User: The target is an HTH luxR-type domain-containing protein from Actinomycetes.

Target sequence: MRRPSDPVHRLSYREREVLALIAEGHSNTAIAKRLVVSEAAVGKHIGNILAKLDLPPADDVNRRVLAVLAYLRHSDD

Starting antibody Fv, numbered sequentially along each chain: VH: EVQLVESGGGLVKPGGSLKLSCAASGFTISKYRMSWVRQSPEKRLEWVATILHIFDLIYYPDSVKGRFTISRDNAKNTLYLQMSSLRSDDTAIYYCTRQLYGTYAMDYWGQGTILTVSS VL: DIVVTQSPKFMSTSAGDRVSITCKARQDVDDSLNWYQQKPGQSPKLLIYRASTRHTGVPDRFTGSGSGTDFTLTISSVQSEDVADYFCQQSLLRSYTFGAGTKLELK

Here is the predicted structure of the unmutated complex.
Amino acid sequence: MRRPSDPVHRLSYREREVLALIAEGHSNTAIAKRLVVSEAAVGKHIGNILAKLDLPPADDVNRRVLAVLAYLRHSDD
Amino acid sequence: EVQLVESGGGLVKPGGSLKLSCAASGFTISKYRMSWVRQSPEKRLEWVATILHIFDLIYYPDSVKGRFTISRDNAKNTLYLQMSSLRSDDTAIYYCTRQLYGTYAMDYWGQGTILTVSS
Amino acid sequence: DIVVTQSPKFMSTSAGDRVSITCKARQDVDDSLNWYQQKPGQSPKLLIYRASTRHTGVPDRFTGSGSGTDFTLTISSVQSEDVADYFCQQSLLRSYTFGAGTKLELK
């Protein structure tokens, strides 16, 4: 059972769709085509996802990978 | 070995309801995109519902939206399709499918269950 | 929805012949085009995905080609077990769409 304070619950419907496609290995270009939006819009959604998941920029951290891992941990409950 | 076994088809009158089941074995249903696809008596294939393993996102075409509900029970490893307000053009063989990651090609199909909607 | 148009609808051929089935998408689907085979009395089976990748166990005589809007399934030497209906399907958009099918028979 997911906790109510889980950061993934703060994602919008579109952000959940974007994160789902990221977790399935799609590039930003592929996500844009599949959702029929611009790459710029995808980039903005990803930035918002990372912020909502408390994944700030860091030199030694792949935030995209951490976002996927955060989601996968919640999906295994 | 991956298997999908549909059940619950039958004869219903227009306006009726029916729930289809799909028992999965050989894989964990909650780790895959799963879909229902129907085949008309004219052999036309039509996608009718998808449930994602991620956030349980759900998609329907306009032809069934509001009438059909896809769901799953992870403990039973089973996929469902609840159908209501059935019409004669819902008559078809209903297949449960599993989808490949990334491409979403439907790599396993069940044998199908027949729904007939007739007065 | 992205309509995919399949031709021919029906094909009668001799064993050993080379045959081609075409699928045309109304919009660019990149390589997100899949092919299914449905033998008489059976459910569909995945044959080719991502335009040209054979699914496990599919014989080498089946070849998928194309990208964008124009796709082809080729059977280089038709066998009796290849008598089936063949369907293409786009999977770029979440509203997956199938071609109307091609029935392959032997003379």
């Amino acid at each position: 059972m997911r906790r109510p304070s889980d950061p993934v619950h703060r994602l919008s419907y579109r952000e959940r769709e974007v994160l789902a496609l990221i977790a399935e290995g799609h590039s930003n270009t592929a996500i844009a085509k599949r959702l029929v939006v611009s790459e710029a819009a995808v980039g903005k959604h990803i930035g918002n996802i990372l912020a909502k998941l408390d994944l700030p920029p860091a030199d030694d951290v792949n935030r995209r990978v951490l976002a996927v891992l955060a989601y996968l941990r919640h999906s295994d409950d | 070995e991956v298997q999908l076994v549909e059940s619950g088809g039958g004869l219903v009158k227009p306006g009726g309801s029916l729930k289809l089941s799909c028992a999965a074995s050989g894989f964990t249903i909650s780790k895959y995109r799963m879909s229902w696809v129907r085949q008309s008596p004219e052999k036309r294939l039509e996608w009718v519902a998808t449930i994602l393993h991620i956030f349980d996102l759900i998609y329907y075409p306009d032809s069934v939206k509001g009438r059909f509900t896809i769901s799953r029970d992870n403990a039973k490893n089973t996929l469902y399709l609840q159908m209501s307000s059935l019409r004669s053009d819902d008559t078809a063989i209903y297949y449960c499918t599993r989808q490949l990651y990334g491409t979403y090609a439907m790599d396993y199909w069940g044998q199908g269950t027949i729904l007939t909607v007739s007065s | 929805d992205i309509v995919v148009t399949q031709s021919p609808k029906f094909m009668s051929t001799s064993a050993g012949d080379r045959v081609s089935i075409t699928c045309k998408a109304r919009q660019d689907v990149d390589d997100s085009l899949n092919w299914y085979q449905q033998k008489p009395g059976q459910s569909p089976k995945l044959l080719i995905y991502r335009a040209s990748t054979r699914h496990t166990g599919v014989p080498d005589r089946f070849t998928g080609s194309g990208s964008g809007t124009d796709f082809t399934l080729t059977i280089s030497s038709v066998q009796s077990e290849d008598v089936a209906d063949y369907f293409c399907q786009q999977s770029l958009l979440r509203s997956y769409t199938f071609g109307a099918g091609t029935k392959l028979e032997l003379k």

Reply: Every structure here, and every gain, loss or tie in binding, is computed rather than measured.

User: Heavy-chain G102, in CDR-H3, hydrogen-bonds through its backbone to target R34. Is the G102N mutant predicted to be a poorer binder?

Reply: No, a better one, and it becomes the parent. N102 hydrogen-bonds to the backbone of target E24. This new side-chain anchor apparently outweighs losing the R34 bond and another between heavy-chain F55 and target Y71.

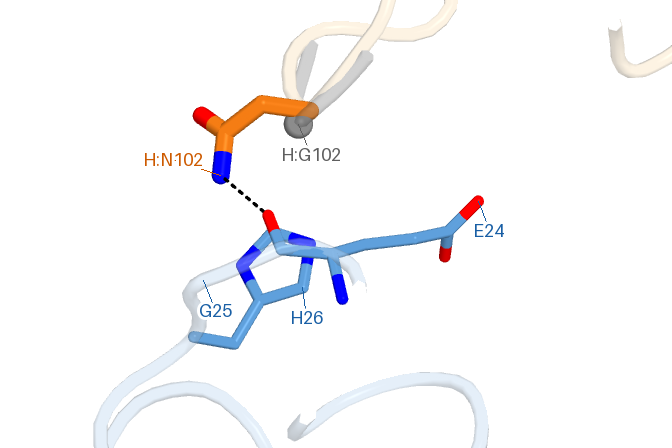
Heavy-chain G102N near target E24, G25 and H26, with the old side chain gray, the new orange and target residues blue. These views use one predicted model apiece and draw its polar contacts as dashes; a bond that most other predictions lack is treated as absent in the text.

User: Heavy-chain Y104 hydrogen-bonds to target E24 and H26 and lies against R34. Light-chain D30 forms a salt bridge with target K33, and light-chain L93 touches R34. Do Y104Q, D30V and L93F together impair binding?

Reply: Yes, predicted binding is severely impaired, and no reliable pose emerges. Losing an aromatic ring and a charge pair could both hurt, but their effects cannot be separated.

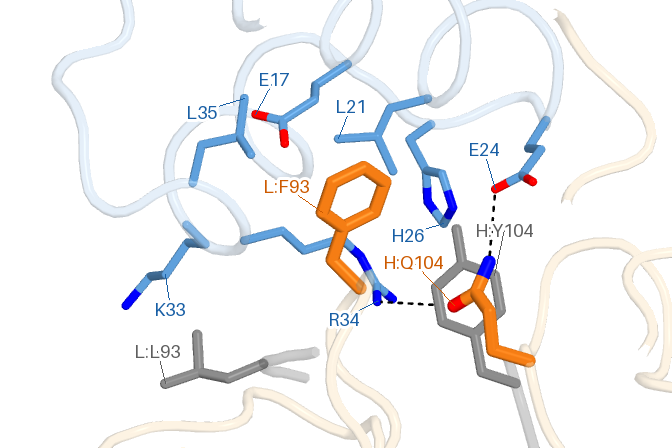
Heavy-chain Y104Q and light-chain L93F near target E24, H26, K33 and R34.

User: Heavy-chain F55 nestles among target V8, R16, L19 and Y71, L57 against Y13 and E17, and Y101 against E24 while bonding to A23's backbone. Is the heavy-chain F55L/L57G/Y101H mutant predicted to bind more strongly?

Reply: No, far more weakly, with no dependable placement. All three side chains shrink, which plausibly strips away too much packing.

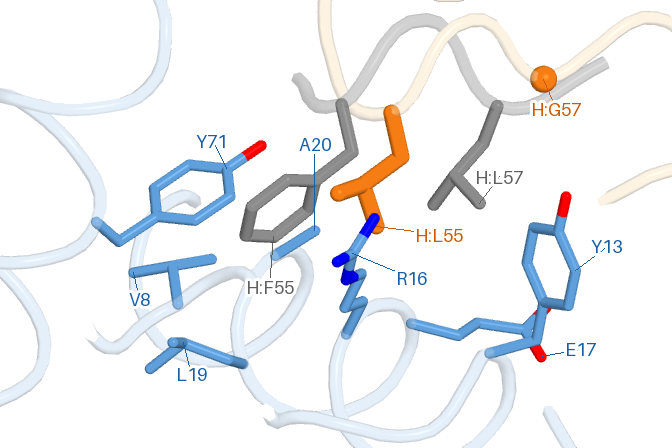
Heavy-chain F55L and L57G near target V8, Y13, R16, L19 and Y71.

User: Heavy-chain I54, in CDR-H2, touches target A20, E24 and Y71. Would I54V disrupt binding?

Reply: No, predicted binding looks undisturbed, and the parent stays. Valine keeps only Y71, but new contacts may compensate: heavy-chain K31 pairs with target D76, H53 bonds to Y71, and F55 reaches H74.

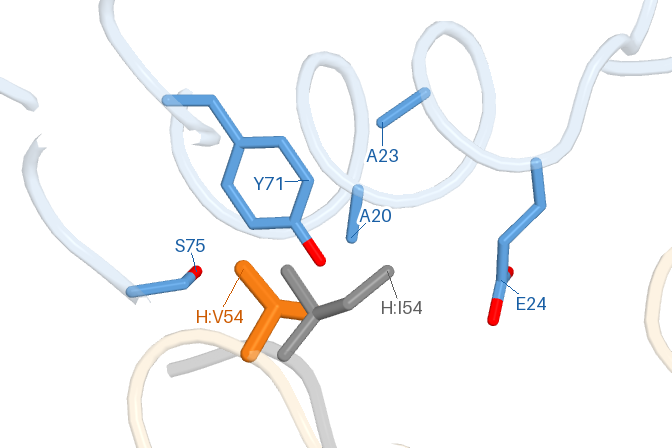
Heavy-chain I54V near target A20, E24 and Y71.

User: Light-chain L92, in CDR-L3, holds target R34 through packing and a backbone hydrogen bond. Does L92R weaken binding when paired with heavy-chain Y101H, which replaces the tyrosine at target A23 and E24?

Reply: Yes, drastically in the prediction, leaving the pose uncertain. An arginine beside target K33 and R34 may be repelled, though the histidine could also contribute.

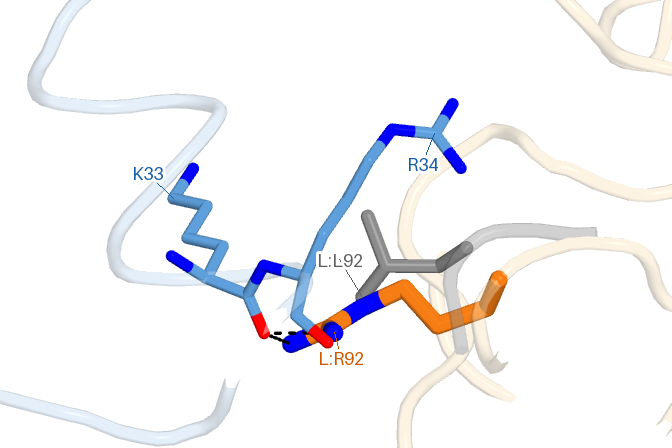
Light-chain L92R near target K33 and R34.

User: Heavy-chain R33 forms a salt bridge with target E24, while light-chain L92 and L93 flank target R34. How does R33Y with L92S and L93V look for binding?

Reply: Poor; predicted binding deteriorates sharply, and no convincing complex forms. Removing a charge pair while trimming both leucines probably loosens two parts of the interface at once.

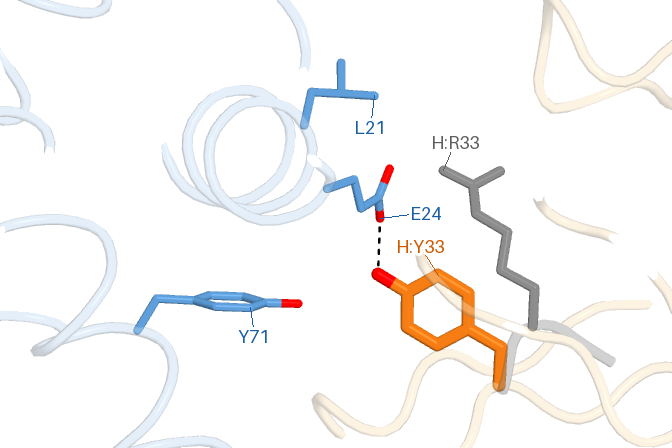
Heavy-chain R33Y near target L21, E24 and Y71.

User: Back at heavy-chain I54, against target A20, E24 and Y71, is the I54K mutant a poorer binder than the parent?

Reply: No, it is predicted to bind better and becomes the parent. K54 lies along target Y71, L72 and H74, hydrogen-bonding to the backbones of the last two. Lysine's long stem can pack while its amine likely reaches carbonyls at the helix end, which isoleucine and valine cannot bond to. Heavy-chain H53 also gains contacts with Y71, and F55 with H74.

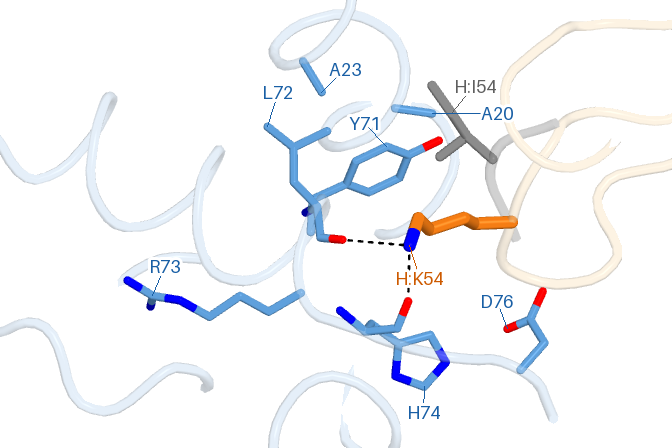
Heavy-chain I54K near target Y71, L72 and H74.

User: Heavy-chain H53 now touches and hydrogen-bonds to target Y71, while heavy-chain L100 has no lasting target contact. Do H53Q and L100R impair binding?

Reply: No, they improve predicted binding, and both are carried forward. Q53 bonds to target E24 instead, an amide suiting that carboxylate. R100 still makes no stable contact, but an indirect contribution cannot be excluded.

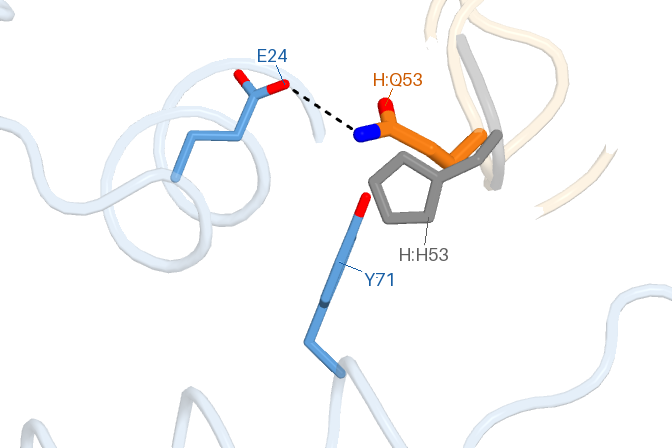
Heavy-chain H53Q near target E24 and Y71.

User: Heavy-chain K54 bonds to the backbones of target Y71, L72 and H74, Y101 only grazes E24, and N102 bonds to E24 and H26. Is heavy-chain K54N/Y101R/N102G predicted to bind more strongly?

Reply: No, much more weakly. N54 retains Y71 packing and the H74 bond and adds a backbone bond to target D76, but loses the bonds to Y71 and L72. R101 finds no steady partner, and G102 keeps only H26. Undoing two earlier gains probably explains much of the drop.

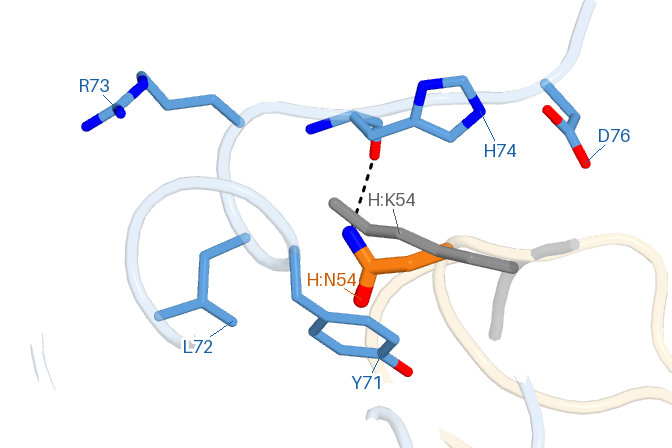
Heavy-chain K54N near target Y71, L72, H74 and D76.

User: Heavy-chain L57 rests on target Y13, R16 and E17, and heavy-chain Y59 touches and hydrogen-bonds to E17. Would L57W with Y59E disrupt binding?

Reply: Yes, predicted binding is badly disrupted, with no trustworthy pose. Tryptophan may be too bulky here, and glutamate would face the like charge of target E17.

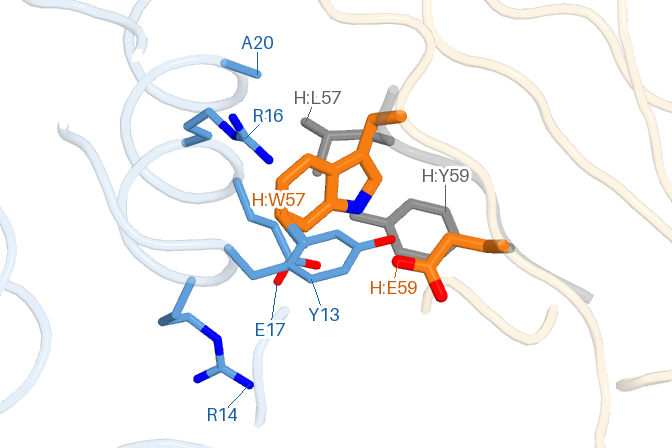
Heavy-chain L57W and Y59E near target Y13, R16 and E17.

User: Light-chain L93 touches target R34, and light-chain R94 forms a salt bridge with target E17. Do L93Q and R94K weaken binding?

Reply: No, predicted binding looks unaffected, so the parent stands. Q93 touches target R34 and V36 and bonds to K33's backbone, while K94 loses the bridge. Heavy-chain I58 gains a backbone bond to target Y13. Gains and losses may cancel.

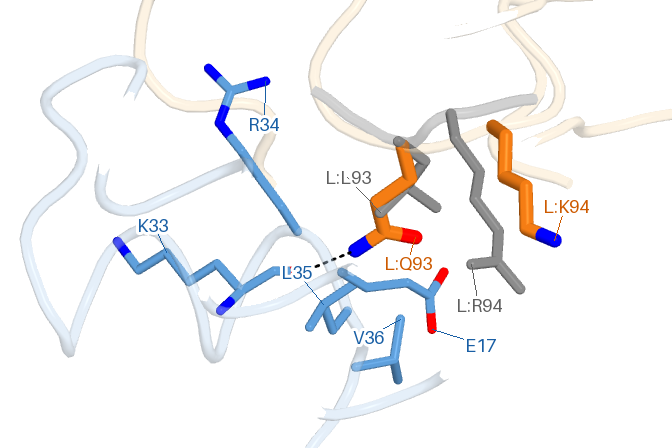
Light-chain L93Q and R94K near target E17, K33, R34 and V36.

User: Heavy-chain Y104 spans target E24, H26 and R34. Light-chain S91 bonds to R34 through its backbone, and light-chain L93 leans on it. How do Y104V, S91Y and L93F look together?

Reply: Poor; computed binding falls steeply and the pose is unresolved. Valine cannot make Y104's hydrogen bonds, and two new rings may crowd target R34. Both mutants replacing Y104 also carry L93F, so the blame remains shared.

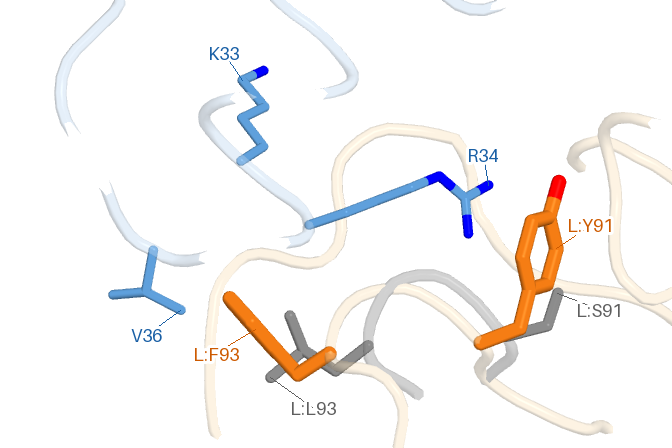
Light-chain S91Y and L93F near target K33, R34 and V36.

User: Heavy-chain L57 sits on target Y13, R16 and E17, and light-chain L92 on target R34. Is the L57Y/L92R mutant a poorer binder?

Reply: Yes, a far poorer one by prediction, without a credible pose. Crowding at heavy-chain 57 and charge repulsion at light-chain 92 are both plausible, but neither is tested alone.

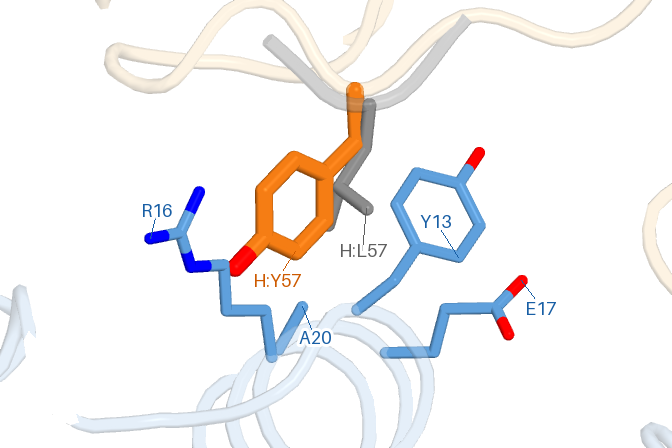
Heavy-chain L57Y, overlaid on the parent's pose, near target Y13, R16, E17 and A20.

User: Heavy-chain L52 scarcely reaches target A20, heavy-chain Y101 brushes E24, and light-chain R94 pairs with E17. Do L52W, Y101F and R94Q impair binding?

Reply: No, predicted binding improves, and this becomes the parent. W52 covers target E17, A20 and L21, F101 packs against E24, and heavy-chain N102 adds a backbone bond to E24. Q94 has no steady contact, heavy-chain R33 loses its salt bridge, and Y59 its packing. The large indole filling spare room on the helix is a likely contributor, though no mutant isolates it.

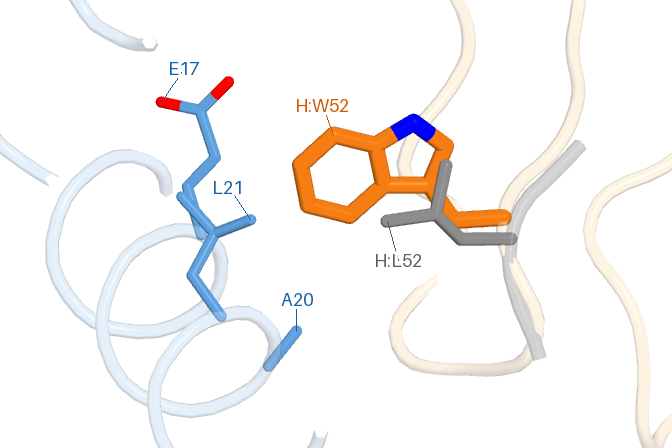
Heavy-chain L52W near target E17, A20 and L21.

User: Heavy-chain Y59 still hydrogen-bonds to target E17. Is the Y59T mutant predicted to bind more strongly?

Reply: No, it appears comparable and is not kept. T59 loses the contact, and heavy-chain N102 and Y104 lose some hold on target E24 and H26. However, heavy-chain R33 regains its bridge and light-chain Q94 reaches target R34 and L35, so the tyrosine seems dispensable here.

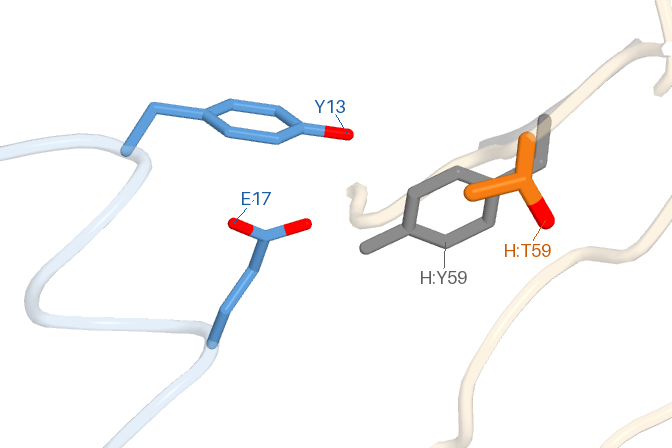
Heavy-chain Y59T near target Y13 and E17.

User: In the parent, heavy-chain R33 only skims target L21 and E24, and light-chain S32 hydrogen-bonds to target R34. Would R33Y with S32R disrupt binding?

Reply: Yes, predicted binding suffers greatly. Y33 packs against and bonds to target E24, but heavy-chain W52 abandons E17, A20 and L21 for a bond to Y71. R32 loses target R34, although light-chain Q94 picks it up. The tyrosine may displace the tryptophan, and the arginine may be repelled by R34.

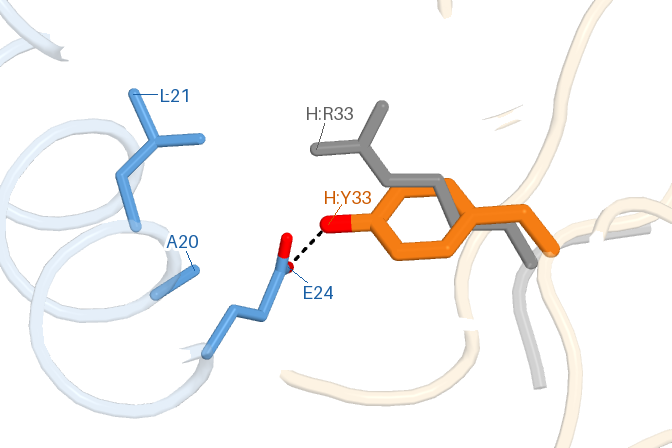
Heavy-chain R33Y near target A20, L21 and E24.

User: Which design is best overall?

Reply: The current parent, with heavy-chain L52W, H53Q, I54K, L100R, Y101F and G102N plus light-chain R94Q. It is predicted to bind far better than the start, with a confidently modelled interface.

Final sequence: VH: EVQLVESGGGLVKPGGSLKLSCAASGFTISKYRMSWVRQSPEKRLEWVATIWQKFDLIYYPDSVKGRFTISRDNAKNTLYLQMSSLRSDDTAIYYCTRQRFNTYAMDYWGQGTILTVSS VL: DIVVTQSPKFMSTSAGDRVSITCKARQDVDDSLNWYQQKPGQSPKLLIYRASTRHTGVPDRFTGSGSGTDFTLTISSVQSEDVADYFCQQSLLQSYTFGAGTKLELK

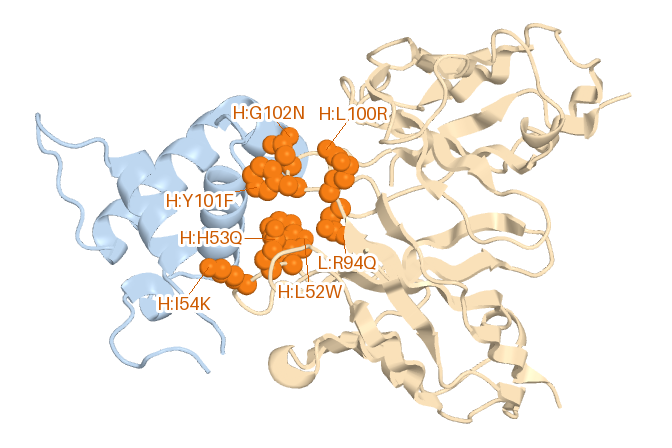
The whole final complex, with the target pale blue, the binder pale orange and substituted side chains as orange spheres.

User: What does this target want from a binder?

Reply: The predictions favor hydrophobic packing from CDR-H2: heavy-chain W52 over target A20 and L21, F55 among V8, R16, L19 and Y71, and the medium-sized L57 by Y13. They also favor well-placed hydrogen-bond donors. The clearest, each tested alone, are heavy-chain K54 at the backbone of target Y71, L72 and H74, and N102 at E24's backbone. Heavy-chain Q53, F101 and Y104 complete the surroundings of E24.

On the light chain, the favored design pairs acidic D30 with target K33 and holds R34 with S32, the backbones of S91 and L92, and both CDR-L3 leucines. Heavy-chain 59 and light-chain 94 appear more forgiving.

The warnings come from combined substitutions and are less certain. Avoid arginine near target K33 and R34, an acid facing E17, and replacing heavy-chain F55 or Y104 with smaller residues. Avoid also aromatics at heavy-chain 33 or 57 and light-chain 91 or 93, and shrinking or enlarging several contact residues at once without a clear space to fill.